Biochemist: The target is a bacterial SseB protein N-terminal domain-containing protein: MDVMEVAQVLANAHRAEDPATTAVYLASDPRGSEVRLVEVSASVESTGEVLPFRFRSSPEKGVPLESVVVLLSEDEWRRVQAGELHLPDGWGSPEALRPVV

The starting antibody Fv is: VH: EVQLQESGPSLVKPSQTLSLTCSVTGDSDILDIRSWIRKFPGNKLEYMGYISYRGTTEYHPSLKSRISITRDTSKNQHYLQLSSVTTEDTATYYCANFNLYYWGEGTLVTVSA VL: DIVLTQSPATLSVTPGDSVSLSCRASQSVRNNLHWYQQKSHESPRLLIKYASTSVSGIPSRFSGSGSGTDFTLSINSVETEDFGMYFCQQSNPLLFTFGGGTKLEIK

The two are predicted to dock like this:
């Protein structure tokens, strides 16, 4: 299962749990050690901070993967696109994010 | 490998509630979503809805007033209840996993007086 | 609500023919479009995922193409076991929808 397919499986599971999710993006990982997602949700309150959440999942039996999700409000996402708020170091620019869904 | 099996009555009278169980073997992680689909006479498929691992549900708009999907994660089962059935609910009912890669064998439910 | 329109409704062919089945979405689903085969008295079987990605165990004569709103399932050199129903299904939004199906039958 390639990294985009893993991202699609994770994104769909997260969207099923939070139907207010409006977008999910795959961010770059030059080391290839984890799946990095930027998730945007209308149900999320702005904090003004970009905080990654780490978890381990097994989207395929016996193949656990480290995943990192940055969960943003729609306002925080607009600020990231405007350069007023920054994704974590090494995640690339917002223009380089790949839409997952 | 994930395997799914539907169980429940094959004949239901109009106005009654159709109740089905899906039993799943093969393990899934906490990201697991479970679905119900039905196929009408004439080979038309309808996605009825899903339930997420934590119990969030979404239902087909035409069914929202009559459908309930629930689950018991400790038994690895999920359930369909469809109330106030009519003959138009006669269909083969399938349960399936998250990405519709694994399907049960299907169970024909006939709604008849 | 995303409507998937499949055409033709019925396709009559001789074994050995190559065929294309169409699925059109009422709005863009990007690559979130999947193809299933259902033979008589069987459950649906996934043939192609994400518009064009092959599925393990599916014969290579099945291929998919398209993105956005227009999608095609191609069967190169139809075999007798290929007759049956073919459905497209979208997976975004997560309230999935199916196309009306194409029946592939022997001429």
């Amino acid at each position: 299962m390639d990294v985009m397919e893993v991202a699609q499986v994770l994104a769909n599971a997260h969207r099923a749990e939070d139907p207010a999710t409006t977008a999910v993006y795959l961010a770059s990982d030059p080391r290839g050690s984890e799946v990095r997602l930027v998730e945007v949700s209308a149900s999320v309150e702005s904090t003004g901070e970009v905080l990654p959440f780490r978890f381990r999942s097994s989207p395929e039996k016996g193949v656990p993967l480290e995943s990192v999700v940055v969960l943003l409000s729609e306002d925080e996402w607009r600020r990231v696109q405007a350069g007023e708020l920054h994704l974590p170091d090494g995640w690339g620019s917002p223009e380089a994010l790949r839409p997952v869904v | 490998e994930v395997q799914l099996q539907e169980s429940g009555p094959s004949l239901v009278k109009p106005s009654q509630t159709l109740s089905l169980t899906c039993s799943v073997t093969g393990d899934s992680d906490i990201l697991d979503i479970r679905s119900w689909i039905r196929k009408f006479p004439g080979n038309k498929l309808e996605y009825m809805g899903y339930i997420s691992y934590r119990g969030t549900t979404e239902y087909h708009p035409s069914l929202k007033s009559r459908i309930s999907i629930t689950r018991d994660t400790s038994k690895n089962q999920h359930y369909l209840q469809l109330s106030s059935v009519t003959t138009e609910d006669t269909a083969t009912y399938y349960c399936a996993n998250f990405n519709l890669y694994y399907w049960g064998e299907g169970t024909l439910v006939t709604v008849s007086a | 609500d995303i409507v998937l329109t499949q055409s033709p409704a019925t396709l009559s062919v001789t074994p050995g023919d190559s065929v294309s089945l169409s699925c059109r979405a009422s709005q863009s689903v990007r690559n979130n479009l999947h193809w299933y085969q259902q033979k008589s008295h069987e459950s649906p079987r996934l043939l192609i995922k994400y518009a064009s990605t092959s599925v393990s165990g599916i014969p290579s004569r099945f291929s998919g193409s398209g993105s956005g709103t227009d999608f095609t399932l191609s069967i190169n050199s139809v075999e007798t076991e290929d007759f049956g129903m073919y459905f497209c299904q979208q997976s975004n939004p997560l309230l999935f929808t199916f196309g009306g199906g194409t029946k592939l039958e022997i001429k």

Structural biologist: All structures and binding effects here are computed, not measured.

Biochemist: Numbering each chain sequentially, heavy-chain Ser52 hydrogen-bonds to target Glu17, and heavy-chain Thr56 rests against target Pro19. Is p.Ser52Gly/p.Thr56Tyr enhancing, neutral or detrimental?

Structural biologist: Detrimental, by prediction, so the starting design remains our reference. The variant has no reliable placement, and I cannot separate the mutations' effects.

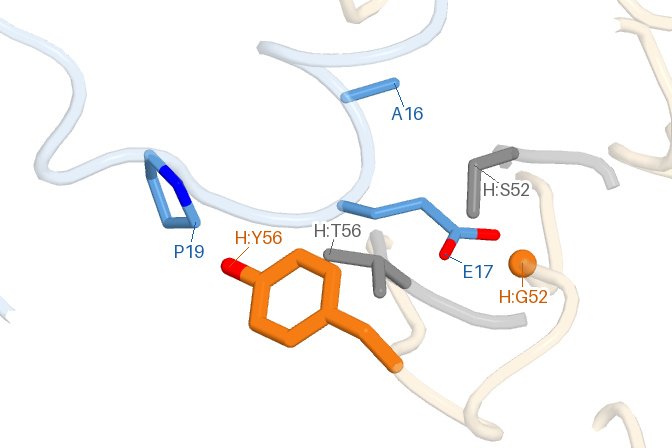
Heavy-chain p.Ser52Gly/p.Thr56Tyr, with old side chains gray, new ones orange, and target Ala16, Glu17 and Pro19 blue. These views use one predicted model apiece and draw its polar contacts as dashes; the text follows the consensus of the predictions, so the two can differ.

Biochemist: How does heavy-chain p.Thr56Ile alone fare, at that same Pro19 contact?

Structural biologist: It is predicted to fare better and becomes the reference. Ile56 keeps the contact, though heavy-chain Ile33 loses target Ala16. A nonpolar side chain probably suits the proline ring better than threonine's hydroxyl does.

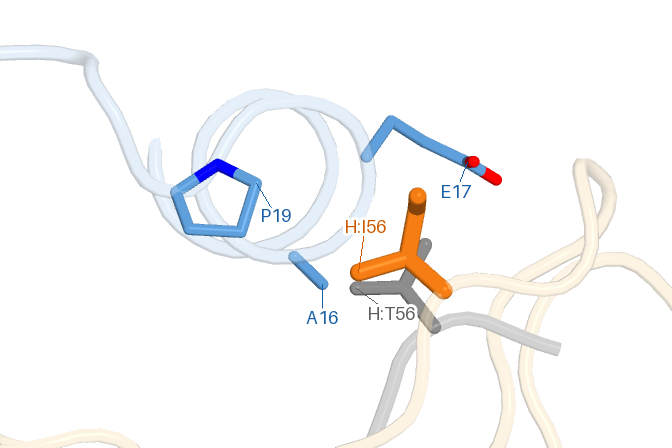
Heavy-chain p.Thr56Ile beside target Ala16, Glu17 and Pro19.

Biochemist: Heavy-chain Tyr102 lies against target Lys61 and hydrogen-bonds to its backbone; light-chain Thr53 grazes target Glu5. Would I regret ordering p.Tyr102Gln/p.Thr53Ser?

Structural biologist: No, predicted binding improves, and both mutations join the reference. Gln102 has no persistent target contact, while Ser53 hydrogen-bonds to Glu5. That bond may help, but neither mutation can be credited alone.

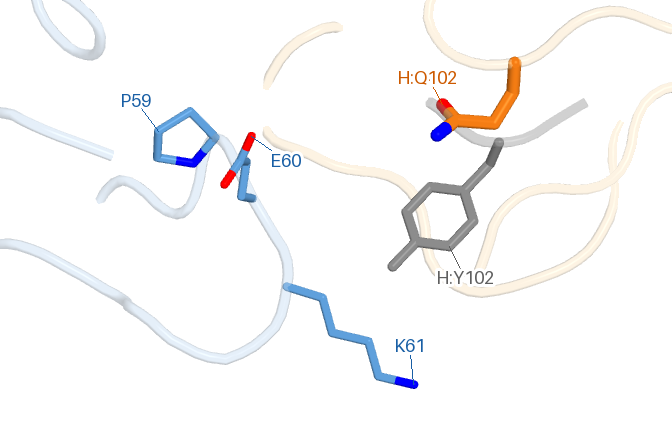
Heavy-chain p.Tyr102Gln with target Pro59, Glu60 and Lys61.

Biochemist: Heavy-chain Ser52 bonds to target Glu17; light-chain Val55 has no lasting target contact. How would you categorise p.Ser52Thr/p.Val55Glu?

Structural biologist: Strongly affinity-reducing, as modelled, with no dependable pose. Threonine's methyl might crowd Glu17, or the added negative charge might repel this acidic target.

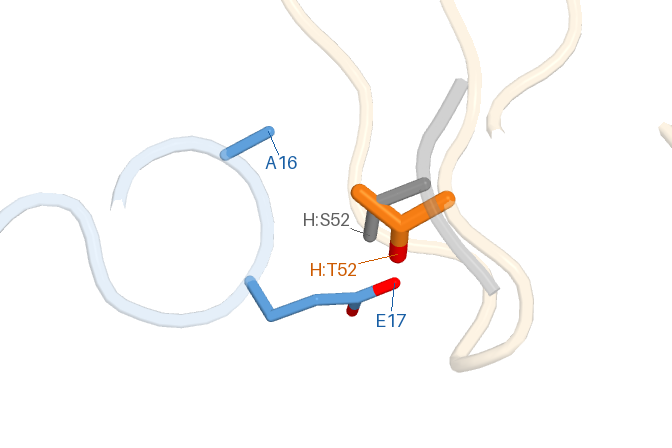
Heavy-chain p.Ser52Thr overlaid on the reference pose, with target Ala16 and Glu17.

Biochemist: Heavy-chain Leu31 sits against target Val9, and heavy-chain Tyr53's backbone hydrogen-bonds to target Glu17. Does p.Leu31Ser/p.Tyr53Lys improve or worsen binding?

Structural biologist: It greatly worsens predicted binding and leaves the placement uncertain. Lysine could still offer the backbone bond, so losing leucine's hydrophobic contact is a plausible, unproven cause.

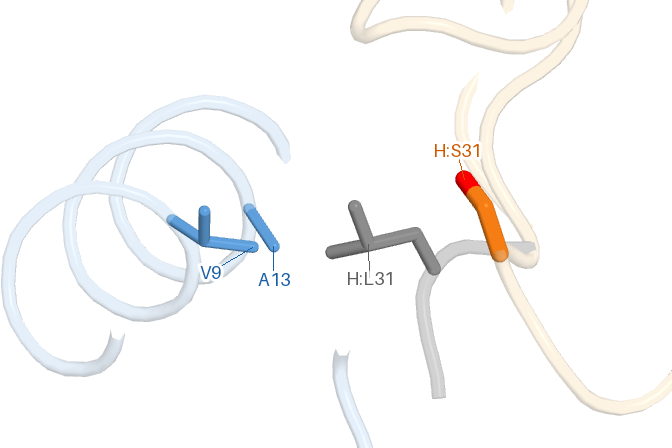
Heavy-chain p.Leu31Ser overlaid on the reference pose, with target Val9 and Ala13.

Biochemist: Heavy-chain Phe98 covers target Asn12, Ala13 and Ala16; light-chain Leu94 meets target Asn12, Arg15 and Ala16. Should p.Phe98Arg/p.Leu94Pro worry me or not?

Structural biologist: It should; binding is predicted to worsen sharply, and no trustworthy pose emerges. Arginine may bury a charge against the target helix, and proline may distort light-chain CDR3.

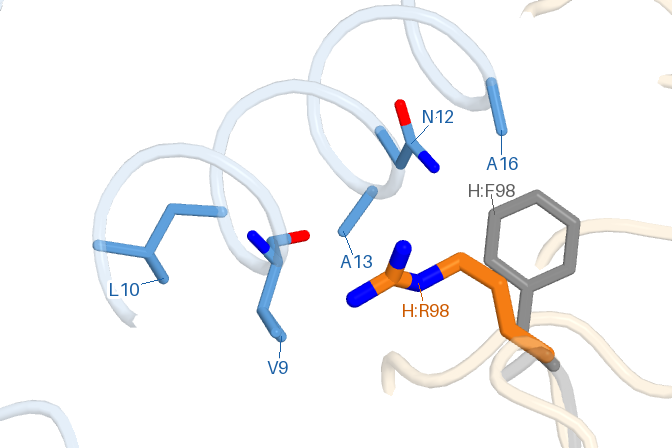
Heavy-chain p.Phe98Arg overlaid on the reference pose, with target Asn12, Ala13 and Ala16.

Biochemist: Light-chain Asn31 hydrogen-bonds to target Gln8. How would you classify p.Asn31Trp?

Structural biologist: Highly detrimental, by prediction. Trp31 leans on target Met4 instead of bonding to Gln8, which suggests that hydrophobic bulk cannot replace a compact polar partner here.

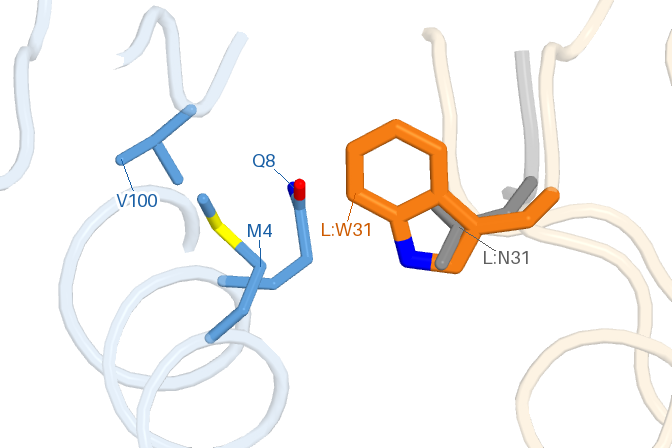
Light-chain p.Asn31Trp with target Met4, Gln8 and Val100.

Biochemist: Neither heavy-chain Gln102 nor light-chain Phe96 consistently touches the target. How does p.Gln102Tyr/p.Phe96Tyr compare with the reference?

Structural biologist: It is predicted to fare worse. Tyr102 meets target Lys61 again, Tyr96 stays unengaged, and light-chain Arg30 loses its hydrogen bond to target Pro99's backbone. These contacts don't reveal which mutation is responsible.

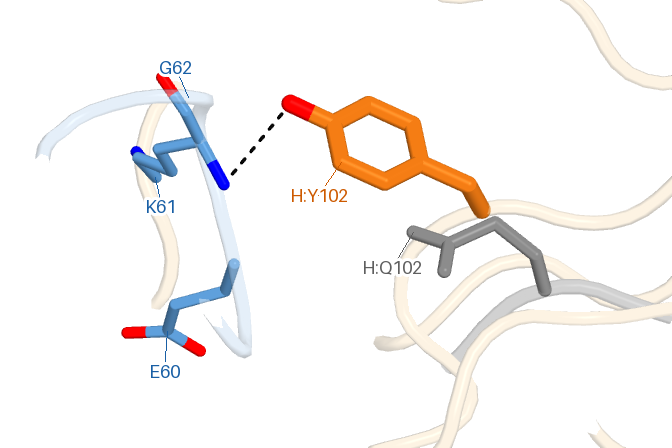
Heavy-chain p.Gln102Tyr with target Glu60, Lys61 and Gly62.

Biochemist: Heavy-chain Ile56 touches target Glu17 and Pro19 in the reference. Would I regret the reversion p.Ile56Thr?

Structural biologist: Probably; predicted binding gets worse. Threonine keeps Pro19 but loses Glu17, supporting the idea that isoleucine's larger nonpolar surface fits this spot better.

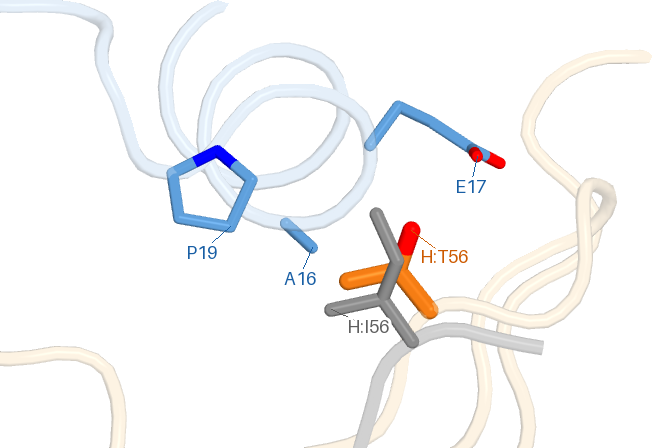
Heavy-chain p.Ile56Thr beside target Ala16, Glu17 and Pro19.

Biochemist: Heavy-chain Phe98 lies over target Asn12, Ala13 and Ala16, and light-chain Asn92 hydrogen-bonds to target Arg15. Which category does p.Phe98Trp/p.Asn92Asp fall into?

Structural biologist: Strongly affinity-reducing, as computed, with the new contacts uncertain. Aspartate could in principle pair with Arg15, but the target is acidic overall, and tryptophan may be too bulky against the helix.

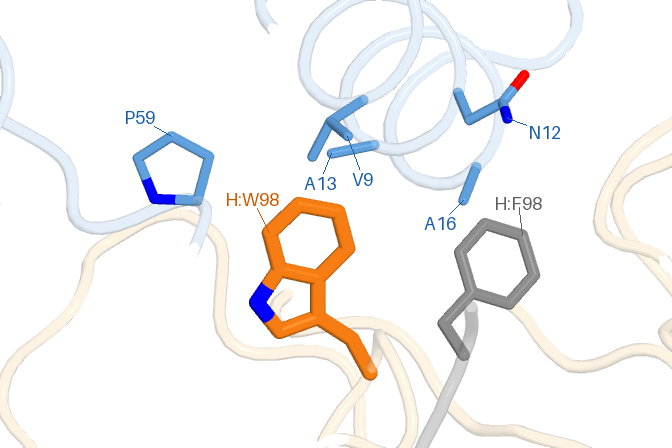
Heavy-chain p.Phe98Trp with target Asn12, Ala13 and Ala16.

Biochemist: Heavy-chain p.Leu31Ala/p.Ser52Gly changes the partners of target Val9 and Glu17. Does binding improve or worsen?

Structural biologist: It is predicted to worsen greatly. Ala31 only brushes target Ala13, and Gly52 hardly reaches Glu17. Heavy-chain Arg54 also loses its backbone bond and packing with Glu17, and heavy-chain Phe98 loses Ala13. Trimming both side chains seems to loosen their neighbours too.

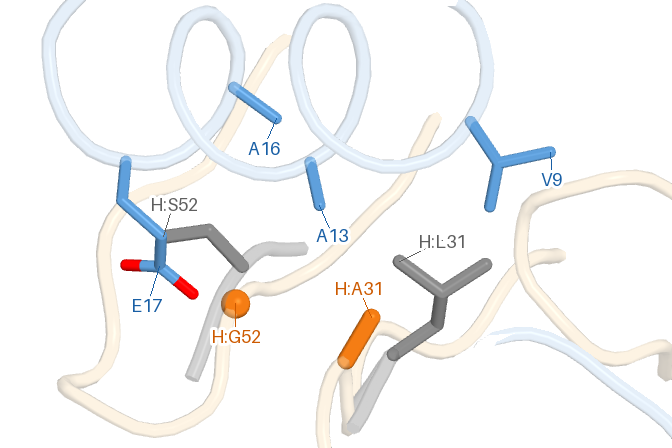
Heavy-chain p.Leu31Ala/p.Ser52Gly with target Val9, Ala13, Ala16 and Glu17.

Biochemist: Heavy-chain Ile56 contacts target Glu17 and Pro19, while light-chain Asn92 bonds to target Arg15. Is p.Ile56Thr/p.Asn92Leu safe or a concern?

Structural biologist: A concern; binding is expected to weaken. Thr56 retains only Pro19, while Leu92 bonds to Arg15 through its backbone and touches target Val101. Elsewhere, contacts with target Val9, Ala13 and Glu60 drop away. The reversion is unfavourable alone, so leucine's effect is unclear.

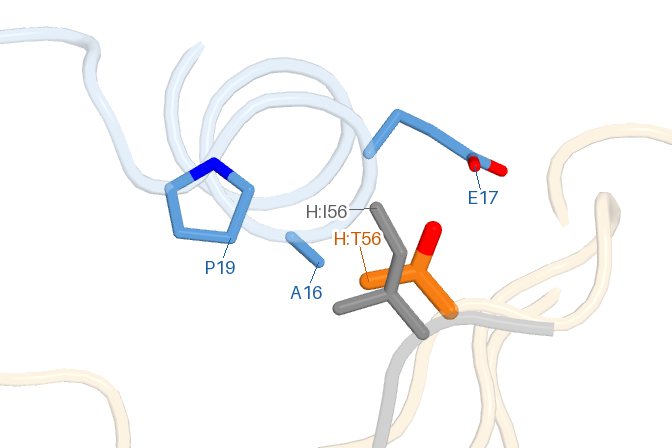
Heavy-chain p.Ile56Thr with target Ala16, Glu17 and Pro19.

Biochemist: Heavy-chain Asp32 skims target Glu17, and light-chain Asn31 bonds to target Gln8. Is p.Asp32Arg/p.Asn31Gln enhancing, neutral or detrimental?

Structural biologist: Severely detrimental, by prediction, with no settled pose. Arginine may not fit despite complementing Glu17's charge, or glutamine's extra length may misplace the amide that meets Gln8.

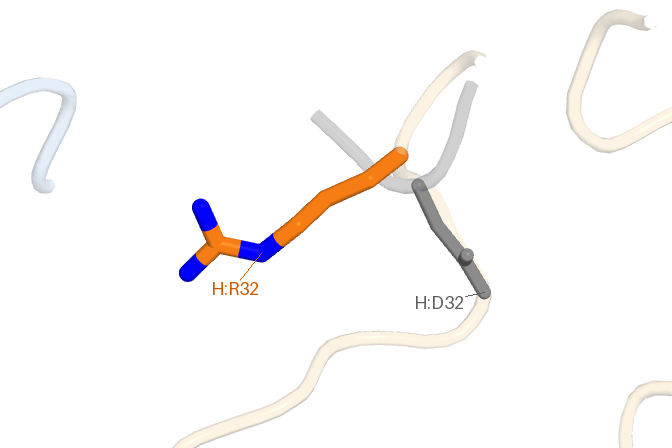
Heavy-chain p.Asp32Arg overlaid on the reference pose, with no target residue near enough to draw.

Biochemist: Heavy-chain Asp29 grazes target Ser58; light-chain Tyr50 lies across target Glu5, Gln8 and Val9. How does p.Asp29Asn/p.Tyr50Trp fare?

Structural biologist: About equally in the predictions, so the reference stays. Both new residues keep those contacts. Heavy-chain Leu31 gains target Pro59, while light-chain Ser91 loses its backbone bond to target Asn12. Either aromatic ring apparently covers this stretch of helix.

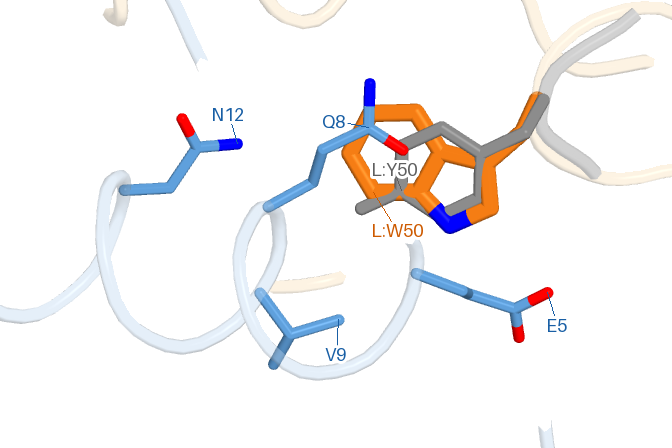
Light-chain p.Tyr50Trp with target Glu5, Gln8, Val9 and Asn12.

Biochemist: Would I regret heavy-chain p.Asp29Thr/p.Leu31Gln, replacing the residues that graze target Ser58 and rest against target Val9?

Structural biologist: Probably; predicted binding gets much worse. The pose shifts, leaving Thr29 brushing target Arg54 and Gln31 brushing target Phe53, Arg54 and Phe55. Light-chain Arg30 loses its bond to target Pro99, and light-chain Lys49 its salt bridge to target Glu5. Polar glutamine may be a poor anchor on valine.

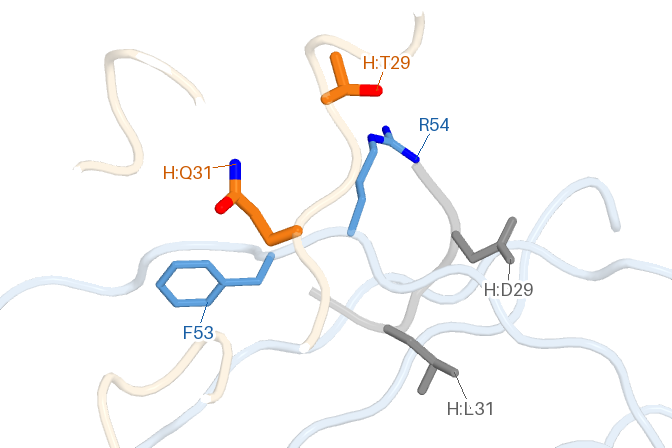
Heavy-chain p.Asp29Thr/p.Leu31Gln, with the reference overlaid on the new pose beside target Phe53 and Arg54.

Biochemist: Heavy-chain Leu31 contacts target Val9, and light-chain Asn31 bonds to target Gln8. How would you categorise p.Leu31Arg/p.Asn31Leu?

Structural biologist: Strongly affinity-reducing, as modelled, without a credible placement. Either mismatch could contribute: arginine brings charge to a nonpolar contact, and leucine's side chain cannot hydrogen-bond.

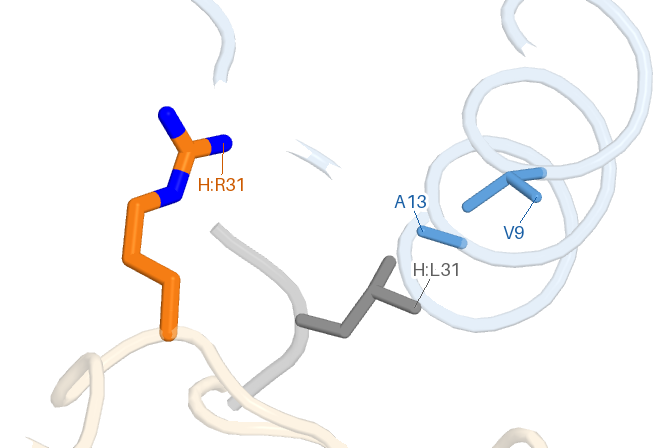
Heavy-chain p.Leu31Arg overlaid on the reference pose, with target Val9 and Ala13.

Biochemist: Heavy-chain Ile30 just reaches target Ser58; light-chain Leu94 nestles against target Asn12, Arg15 and Ala16. Does p.Ile30Leu/p.Leu94Ile improve or worsen binding?

Structural biologist: It greatly worsens predicted binding. Leu30 makes no consistent contact, Ile94 loses Asn12, and light-chain Arg30 loses its bond to target Pro99. Both swaps preserve size and hydrophobicity, so branching probably matters.

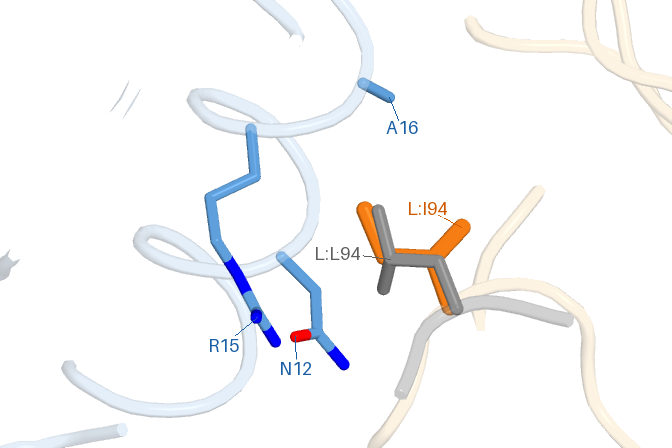
Light-chain p.Leu94Ile with target Asn12, Arg15 and Ala16.

Biochemist: Light-chain Asn32 lightly touches target Gln8. Should p.Asn32Thr worry me or not?

Structural biologist: It should; predicted binding falls sharply. Thr32 still grazes Gln8, but light-chain Arg30 loses its bond to target Val101's backbone. The loop may be perturbed, though the contacts hardly explain so large an effect.

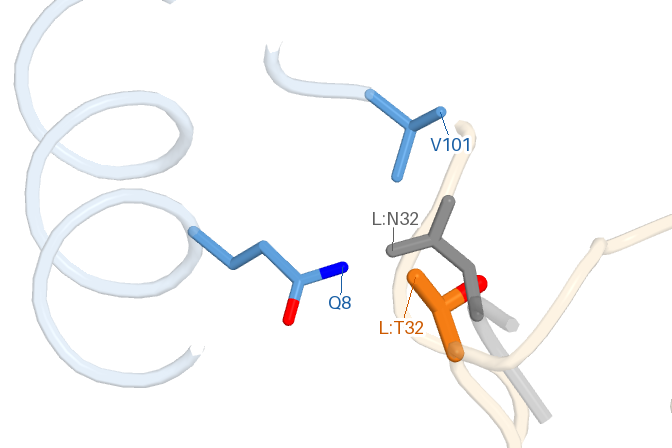
Light-chain p.Asn32Thr with target Gln8 and Val101.

Biochemist: Which design comes out best overall?

Structural biologist: The one carrying heavy-chain p.Thr56Ile/p.Tyr102Gln and light-chain p.Thr53Ser. It is predicted to bind far better than the start, with moderate confidence in its interface: VH: EVQLQESGPSLVKPSQTLSLTCSVTGDSDILDIRSWIRKFPGNKLEYMGYISYRGITEYHPSLKSRISITRDTSKNQHYLQLSSVTTEDTATYYCANFNLYQWGEGTLVTVSA VL: DIVLTQSPATLSVTPGDSVSLSCRASQSVRNNLHWYQQKSHESPRLLIKYASSSVSGIPSRFSGSGSGTDFTLSINSVETEDFGMYFCQQSNPLLFTFGGGTKLEIK

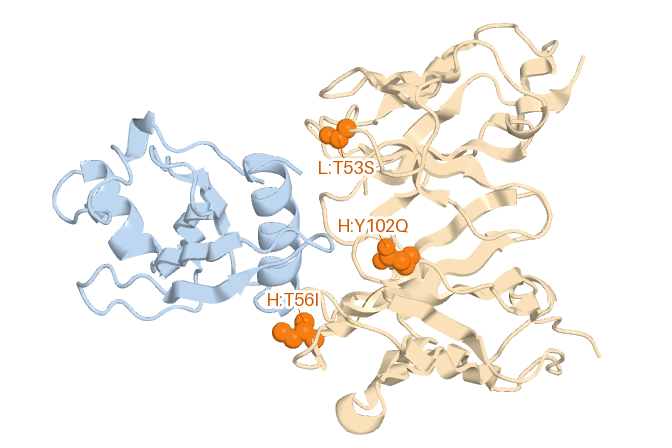
The whole final complex, with the target pale blue, the binder pale orange and side chains that differ from the start as orange spheres.

Biochemist: What does this target want from a binder?

Structural biologist: The predictions favour close packing along its helix from Glu5 to Glu17. Heavy-chain Leu31 meets target Val9, heavy-chain Phe98 and light-chain Leu94 surround target Asn12 and Ala16, and an aromatic at light-chain position 50 covers the helix's early turns. At target Pro19, heavy-chain Ile56 is preferred to threonine, the only gain traced to a single mutation.

Around that core they favour compact hydrogen-bonding side chains: heavy-chain Ser52, helped by the neighbouring backbone, for target Glu17, and light-chain Asn31, Ser53 and Asn92 for target Gln8, Glu5 and Arg15 respectively. Light-chain Lys49 pairs with target Glu5 and Glu60, while light-chain Arg30 holds the target backbone at Pro99 and Val101.

They argue against tryptophan at light-chain position 31 and threonine at light-chain position 32. More tentatively, because the mutations come in pairs, they disfavour small, polar or charged replacements for heavy-chain Leu31, and even conservative swaps at heavy-chain Ser52, heavy-chain Phe98 or light-chain Leu94.